Nanobody variants against thioredoxin

The target is thioredoxin: MLIFIPMTVKFLDFWAPWCSPCKMMNPILEELKKEWGDKVEVVEINVDENPSEAQKYGVMSIPTYVIEKDGKEIGRKIGVTSKEELNKLALS

The starting nanobody, numbered sequentially along its chain: QLQLVESGGGLVQAGGSLRLSCTASGSAYLMGWFRQGPGKEREFVAVIQVDDGSAYYVDSVKGRFTISRDNAKNTLYLQMNSLKSEDTAVYYCAAVAASDSGSAYWGKGTRVTVSS

All structures and changes in binding described here are computed predictions, not measurements.

1. The binder's Tyr56 rests against Pro27, Ile28 and Glu31 on a target helix. Would the p.Tyr56Ile variant be a stronger or a weaker candidate for binding? Much weaker, by prediction, so the starting sequence remains the working design. The variant finds no reliable binding position. A short, branched side chain probably cannot cover the helix as the ring does.

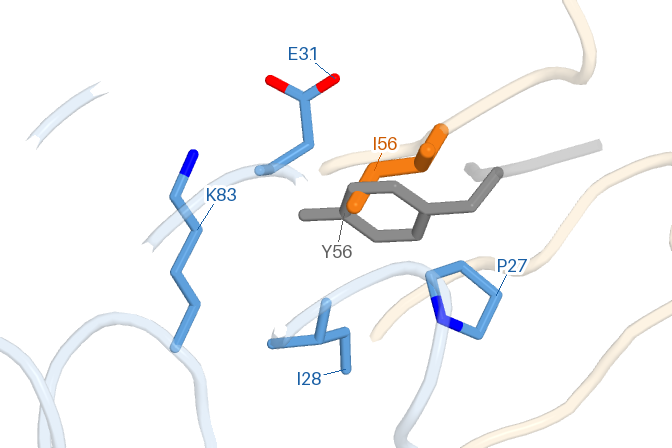
The p.Tyr56Ile site, with the old side chain gray, the new one orange, and target Pro27, Ile28, Glu31 and Lys83 blue. Throughout, dashed lines are the polar contacts of just the one model drawn; the description keeps to bonds found in a majority of the models.

2. The binder's Ala94 touches target Met24. Does binding survive p.Ala94Arg intact? No, predicted binding weakens sharply, and alanine stays. No dependable complex emerges, which suggests that a long, charged side chain fits poorly against this nonpolar spot.

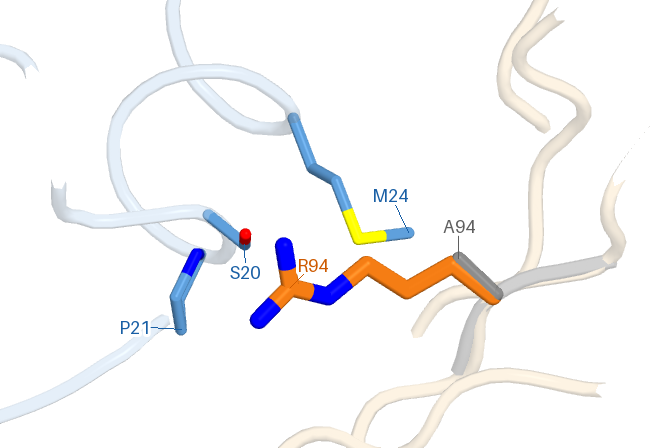
The p.Ala94Arg variant laid onto the earlier pose, near target Ser20, Pro21 and Met24.

3. The binder's Gly102 only grazes target Pro21 and Ile62. Does the p.Gly102Thr variant bind less or more avidly than the working design? Far more avidly, as modelled, and it becomes the working design. Thr102 settles against target Ile62, while binder Tyr29 loses its packing with target Val80. The gain plausibly comes from having a side chain that reaches the target loop.

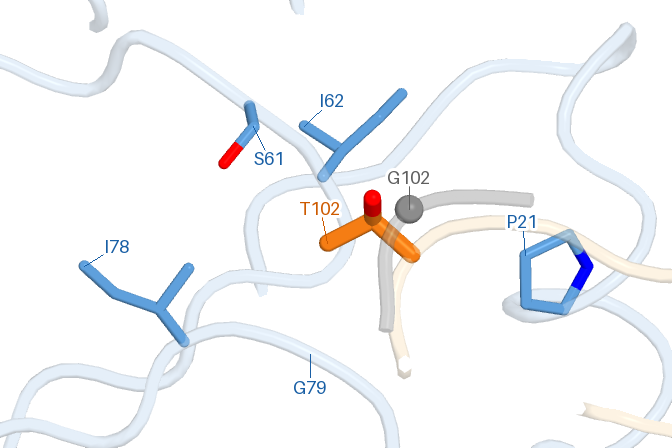
The p.Gly102Thr site, with target Pro21, Ser61 and Ile62.

4. The binder's Ala104 lies against target Ser20 and Pro21. Could you say whether p.Ala104Asp is a favourable change? No, it is predicted to be very unfavourable and is dropped. Asp104 keeps both contacts and adds a hydrogen bond to target Ser20. That bond may not repay the cost of stripping water from a charged group.

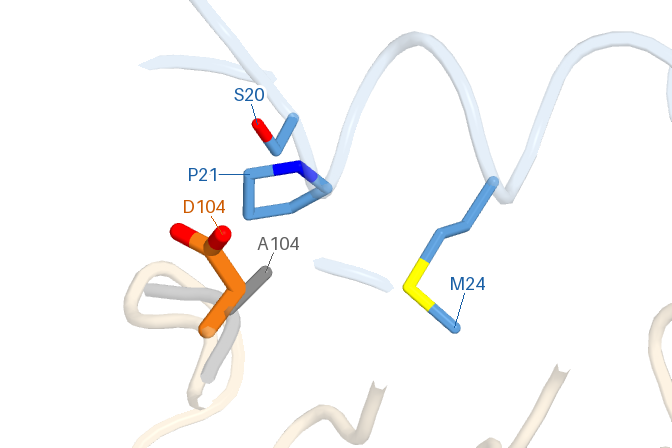
The p.Ala104Asp site, with target Ser20, Pro21 and Met24.

5. The binder's Thr102 leans on target Ile62. Would p.Thr102Gln make a stronger or a weaker candidate? Neither; predicted binding is about equal, and threonine stays. Gln102 gives up that packing and hydrogen-bonds to target Ser61, so one contact with the loop seems to substitute for the other.

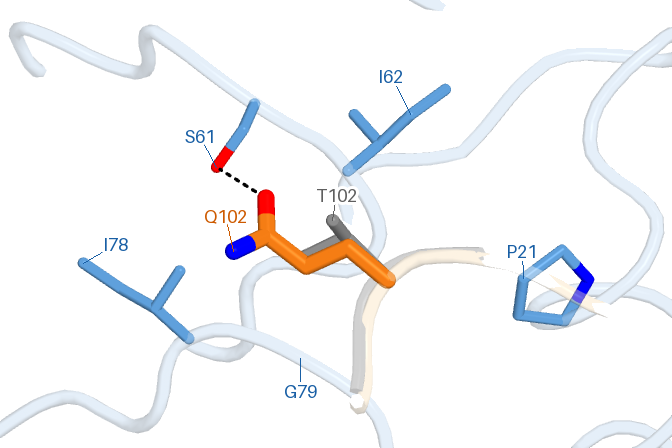
The p.Thr102Gln site, with target Pro21, Ser61 and Ile62.

6. The binder's Tyr56 spans target Pro27, Ile28 and Glu31. Does binding survive p.Tyr56Leu intact? No, it is predicted to weaken, and tyrosine stays. Leu56 reaches target Ile28 and Glu31 but misses Pro27. Binder Tyr29 gains contact with target Val80 and a hydrogen bond to the backbone of target Ser82, apparently too little to make up for the missing ring.

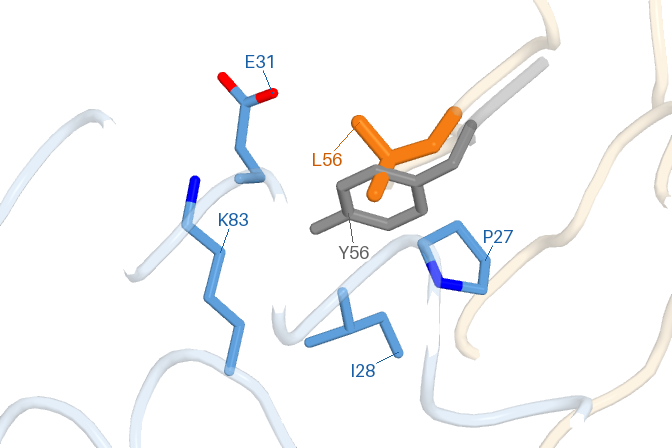
The p.Tyr56Leu site, with target Pro27, Ile28 and Glu31.

7. Binder Tyr29 and Gly32 skim target Val80 and Met24 respectively, while binder Tyr56 covers target Pro27, Ile28 and Glu31. With p.Tyr29Met, p.Gly32Arg and p.Tyr56Phe together, does the nanobody bind less or more avidly? Far less avidly, by prediction, and none is kept. The binder sits differently: its Met29 meets target Gln55, Gly58 and Met60, and its Phe56 meets target Pro21. Its Arg32 lies against target Trp18 and forms a salt bridge with target Asp48. Arginine may be too bulky for the original arrangement, but no single mutation can be blamed.

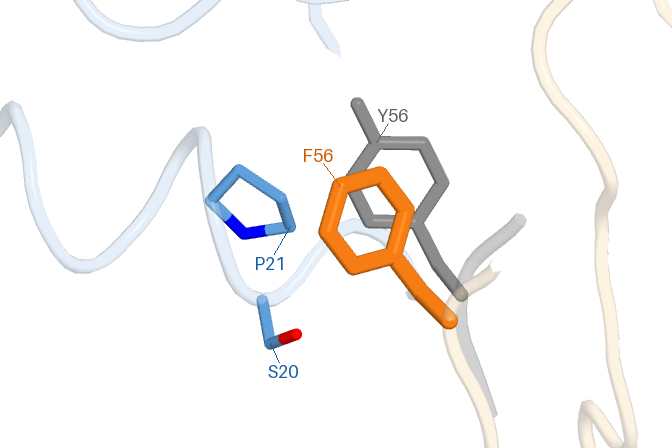
The p.Tyr56Phe site, with the old binder laid onto the new pose, near target Ser20 and Pro21.

8. The binder's Leu30 nestles among target Met24, Ile28 and Val80. Is p.Leu30Met a favourable change? No, it is computed to be strongly unfavourable, and leucine stays. Met30 touches the same residues, and binder Tyr29 gains contacts with target Val80 and Thr81 and a hydrogen bond to the backbone of target Ser82. These contacts do not explain the loss.

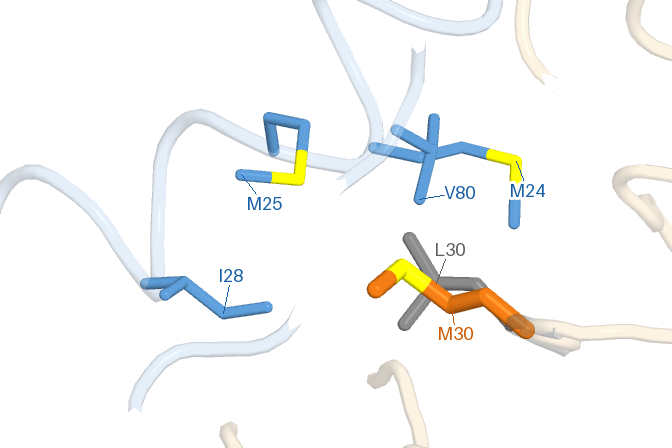
The p.Leu30Met site, with target Met24, Met25, Ile28 and Val80.

9. The ring of binder Tyr56 lies across target Pro27, Ile28 and Glu31. Would p.Tyr56Gln make a stronger or a weaker candidate? Weaker, the prediction suggests, so it is set aside. Gln56 holds target Pro27 and Glu31 but loses Ile28. Binder Tyr29 picks up target Val80 and Thr81, while binder Asp52 comes near target Glu84. Reduced nonpolar contact and repulsion between these two acids may both contribute.

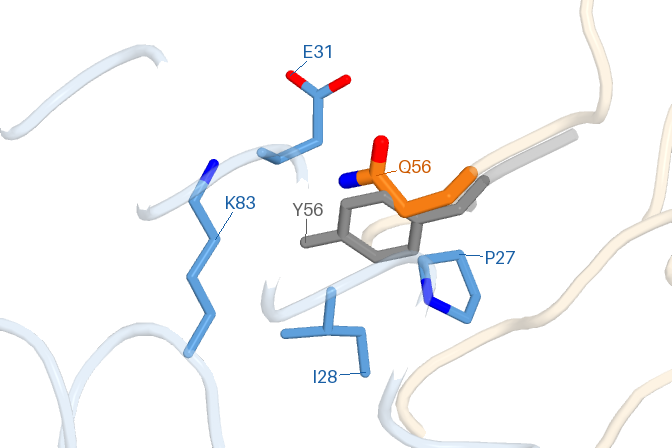
The p.Tyr56Gln site, with target Pro27, Ile28 and Glu31.

10. Binder Ser101 contacts target Gly79 and Val80, with a hydrogen bond between its backbone and that of Val80. Binder Ser103 brushes target Pro21, and binder Tyr56 covers target Pro27, Ile28 and Glu31. Does binding survive p.Tyr56Asp, p.Ser101Met and p.Ser103Leu together? No, predicted binding falls steeply, and all three are dropped. The binder cannot be placed with confidence. Aspartate near target Glu31 could be repelled, though its effect is not isolated.

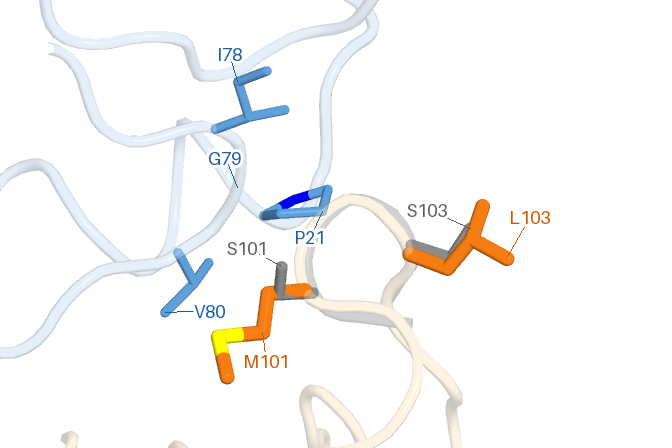
The p.Ser101Met and p.Ser103Leu sites, with target Pro21, Ile78, Gly79 and Val80.

11. The binder's Ala95 hardly reaches target Met24. Can you tell whether the p.Ala95Ser variant binds less or more avidly? Less avidly, as modelled, and alanine stays. Ser95 is just as peripheral. Binder Val96 gains contact with target Met24, binder Thr102 meets target Ser61, and binder Ser101 hydrogen-bonds to the backbone of target Ile78. These additions leave the decline unexplained.

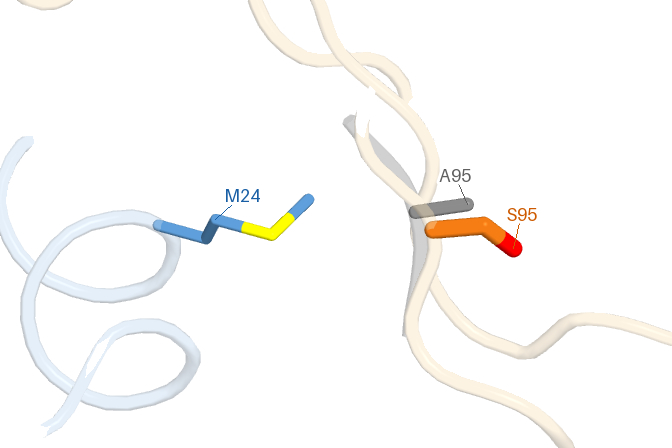
The p.Ala95Ser site, with target Met24.

12. The binder's Tyr56 sits on target Pro27, Ile28 and Glu31. Could you say whether p.Tyr56Trp is a favourable change? Yes, it is predicted to be favourable and joins the working design. Trp56 keeps those contacts, reaches target Lys83 and hydrogen-bonds to target Glu31, although binder Gln49 loses touch with target Ile28. The larger ring system probably helps by covering more surface while offering a hydrogen bond donor.

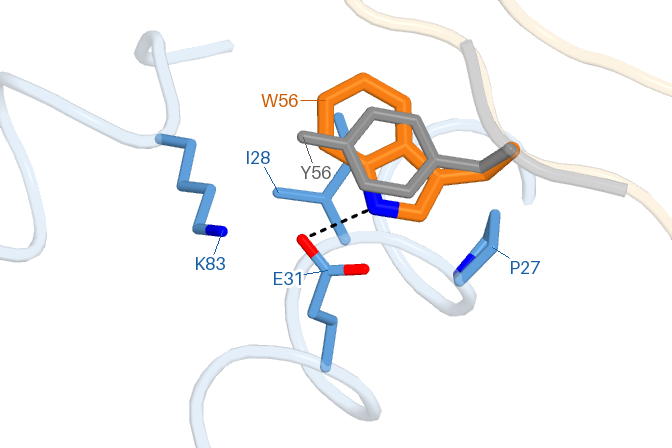
The p.Tyr56Trp site, with target Pro27, Ile28, Glu31 and Lys83.

13. Binder Leu30 presses on target Met24 and Val80, binder Gly32 grazes target Met24, and binder Ser101 lies along target Gly79 and Val80 with its backbone hydrogen bond. Would combining p.Leu30Glu, p.Gly32Pro and p.Ser101Gly make a stronger or a weaker candidate? Much weaker, by prediction, and none is kept. No convincing complex results. A charge against the nonpolar patch or altered backbone flexibility could be responsible, but the effects cannot be separated.

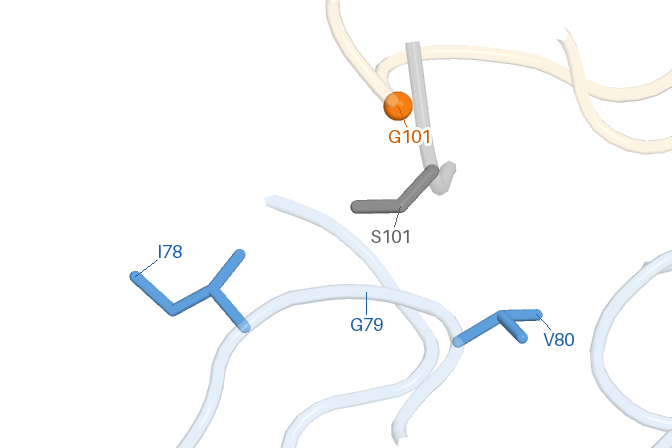
The p.Ser101Gly site, with the variant laid onto the earlier pose, near target Ile78, Gly79 and Val80.

14. The binder's Leu30 contacts target Met24 and Val80. Does binding survive p.Leu30Gln intact? No, it is expected to weaken greatly, and leucine stays. The binder's placement becomes uncertain. A polar amide likely suits this patch poorly, and since nonpolar methionine also fares badly, leucine's branched shape may matter too.

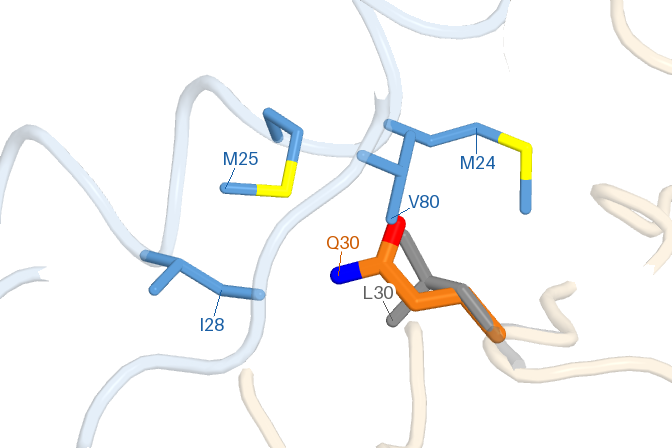
The p.Leu30Gln variant laid onto the earlier pose, near target Met24, Met25, Ile28 and Val80.

15. Binder Tyr29 brushes target Val80, binder Ser54 has no consistent target partner, and binder Ser101 contacts target Gly79 and Val80, bonding to the latter's backbone. With p.Tyr29Leu, p.Ser54Arg and p.Ser101Pro, does the nanobody bind less or more avidly? More avidly, by prediction, and all three enter the working design. Leu29 remains marginal. Arg54 forms a salt bridge with target Glu31, though it sits near the like charge of target Lys83. Pro101 keeps the contact with target Gly79 and the backbone bond, but loses packing against target Val80. The salt bridge or a stiffer loop may help; neither is tested alone.

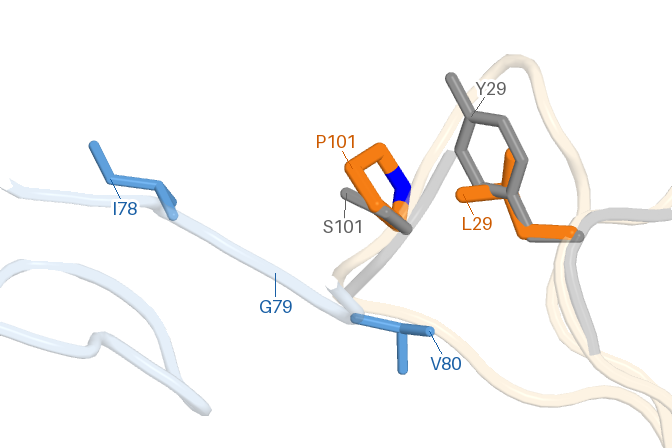
The p.Ser101Pro and p.Tyr29Leu sites, with target Ile78, Gly79 and Val80.

16. The binder's Val96 fits against target Pro21 and Val80. Is p.Val96Leu a favourable change? No, it is predicted to be very unfavourable, and valine stays. Leu96 keeps both partners and adds target Met24, but binder Leu30 loses target Met25 and binder Ala104 loses target Ser20. The longer side chain may wedge the neighbouring surfaces apart.

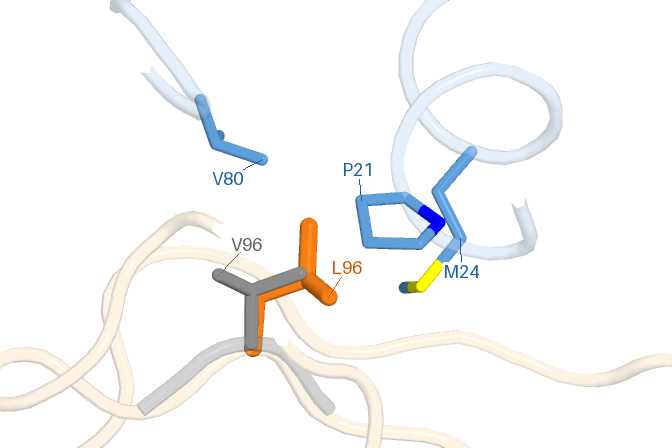
The p.Val96Leu site, with target Pro21, Met24 and Val80.

The best design overall comes from trial 15 and carries p.Tyr29Leu, p.Ser54Arg, p.Tyr56Trp, p.Ser101Pro and p.Gly102Thr. It is predicted to bind far better than the start, with a confidently modelled interface.

Its sequence is: QLQLVESGGGLVQAGGSLRLSCTASGSALLMGWFRQGPGKEREFVAVIQVDDGRAWYVDSVKGRFTISRDNAKNTLYLQMNSLKSEDTAVYYCAAVAASDPTSAYWGKGTRVTVSS

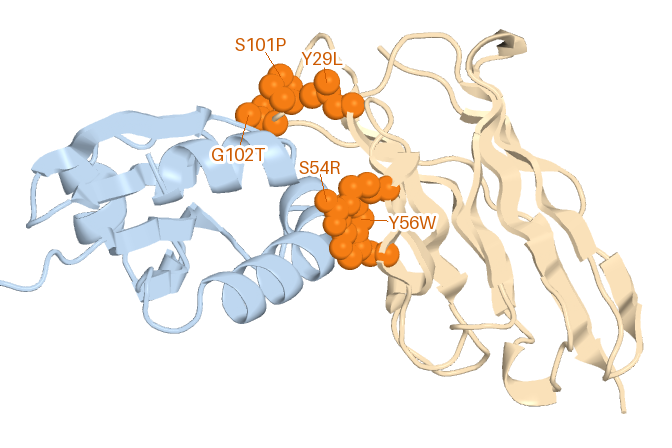
The whole final complex, with the target pale blue, the binder pale orange, and side chains that differ from the start as orange spheres.

Against thioredoxin, the predictions favour a closely fitted nonpolar centre over target Pro21, Met24 and Val80. The binder supplies it with leucine at 30, valine at 96, and small alanines at 94 and 104. Binder Phe34, Phe44, Gln49 and Trp106 also contact the target, but no trial varies them.

On the target helix bearing Pro27, Ile28 and Glu31, they favour a broad aromatic side chain at binder position 56, with tryptophan the best of those tried. At binder position 102, they favour a side chain that reaches target Ser61 or Ile62, and threonine and glutamine serve about equally. Binder Arg54, paired with target Glu31, and binder Pro101, bonded to the backbone of target Val80, are supported only as a group with Leu29.

The predictions argue against arginine at binder position 94, aspartate at 104, serine at 95, extra length at 96, nonaromatic residues at 56, and even a mild replacement for Leu30. An added contact or hydrogen bond is not enough by itself, since several variants gain one and are still predicted to bind more weakly.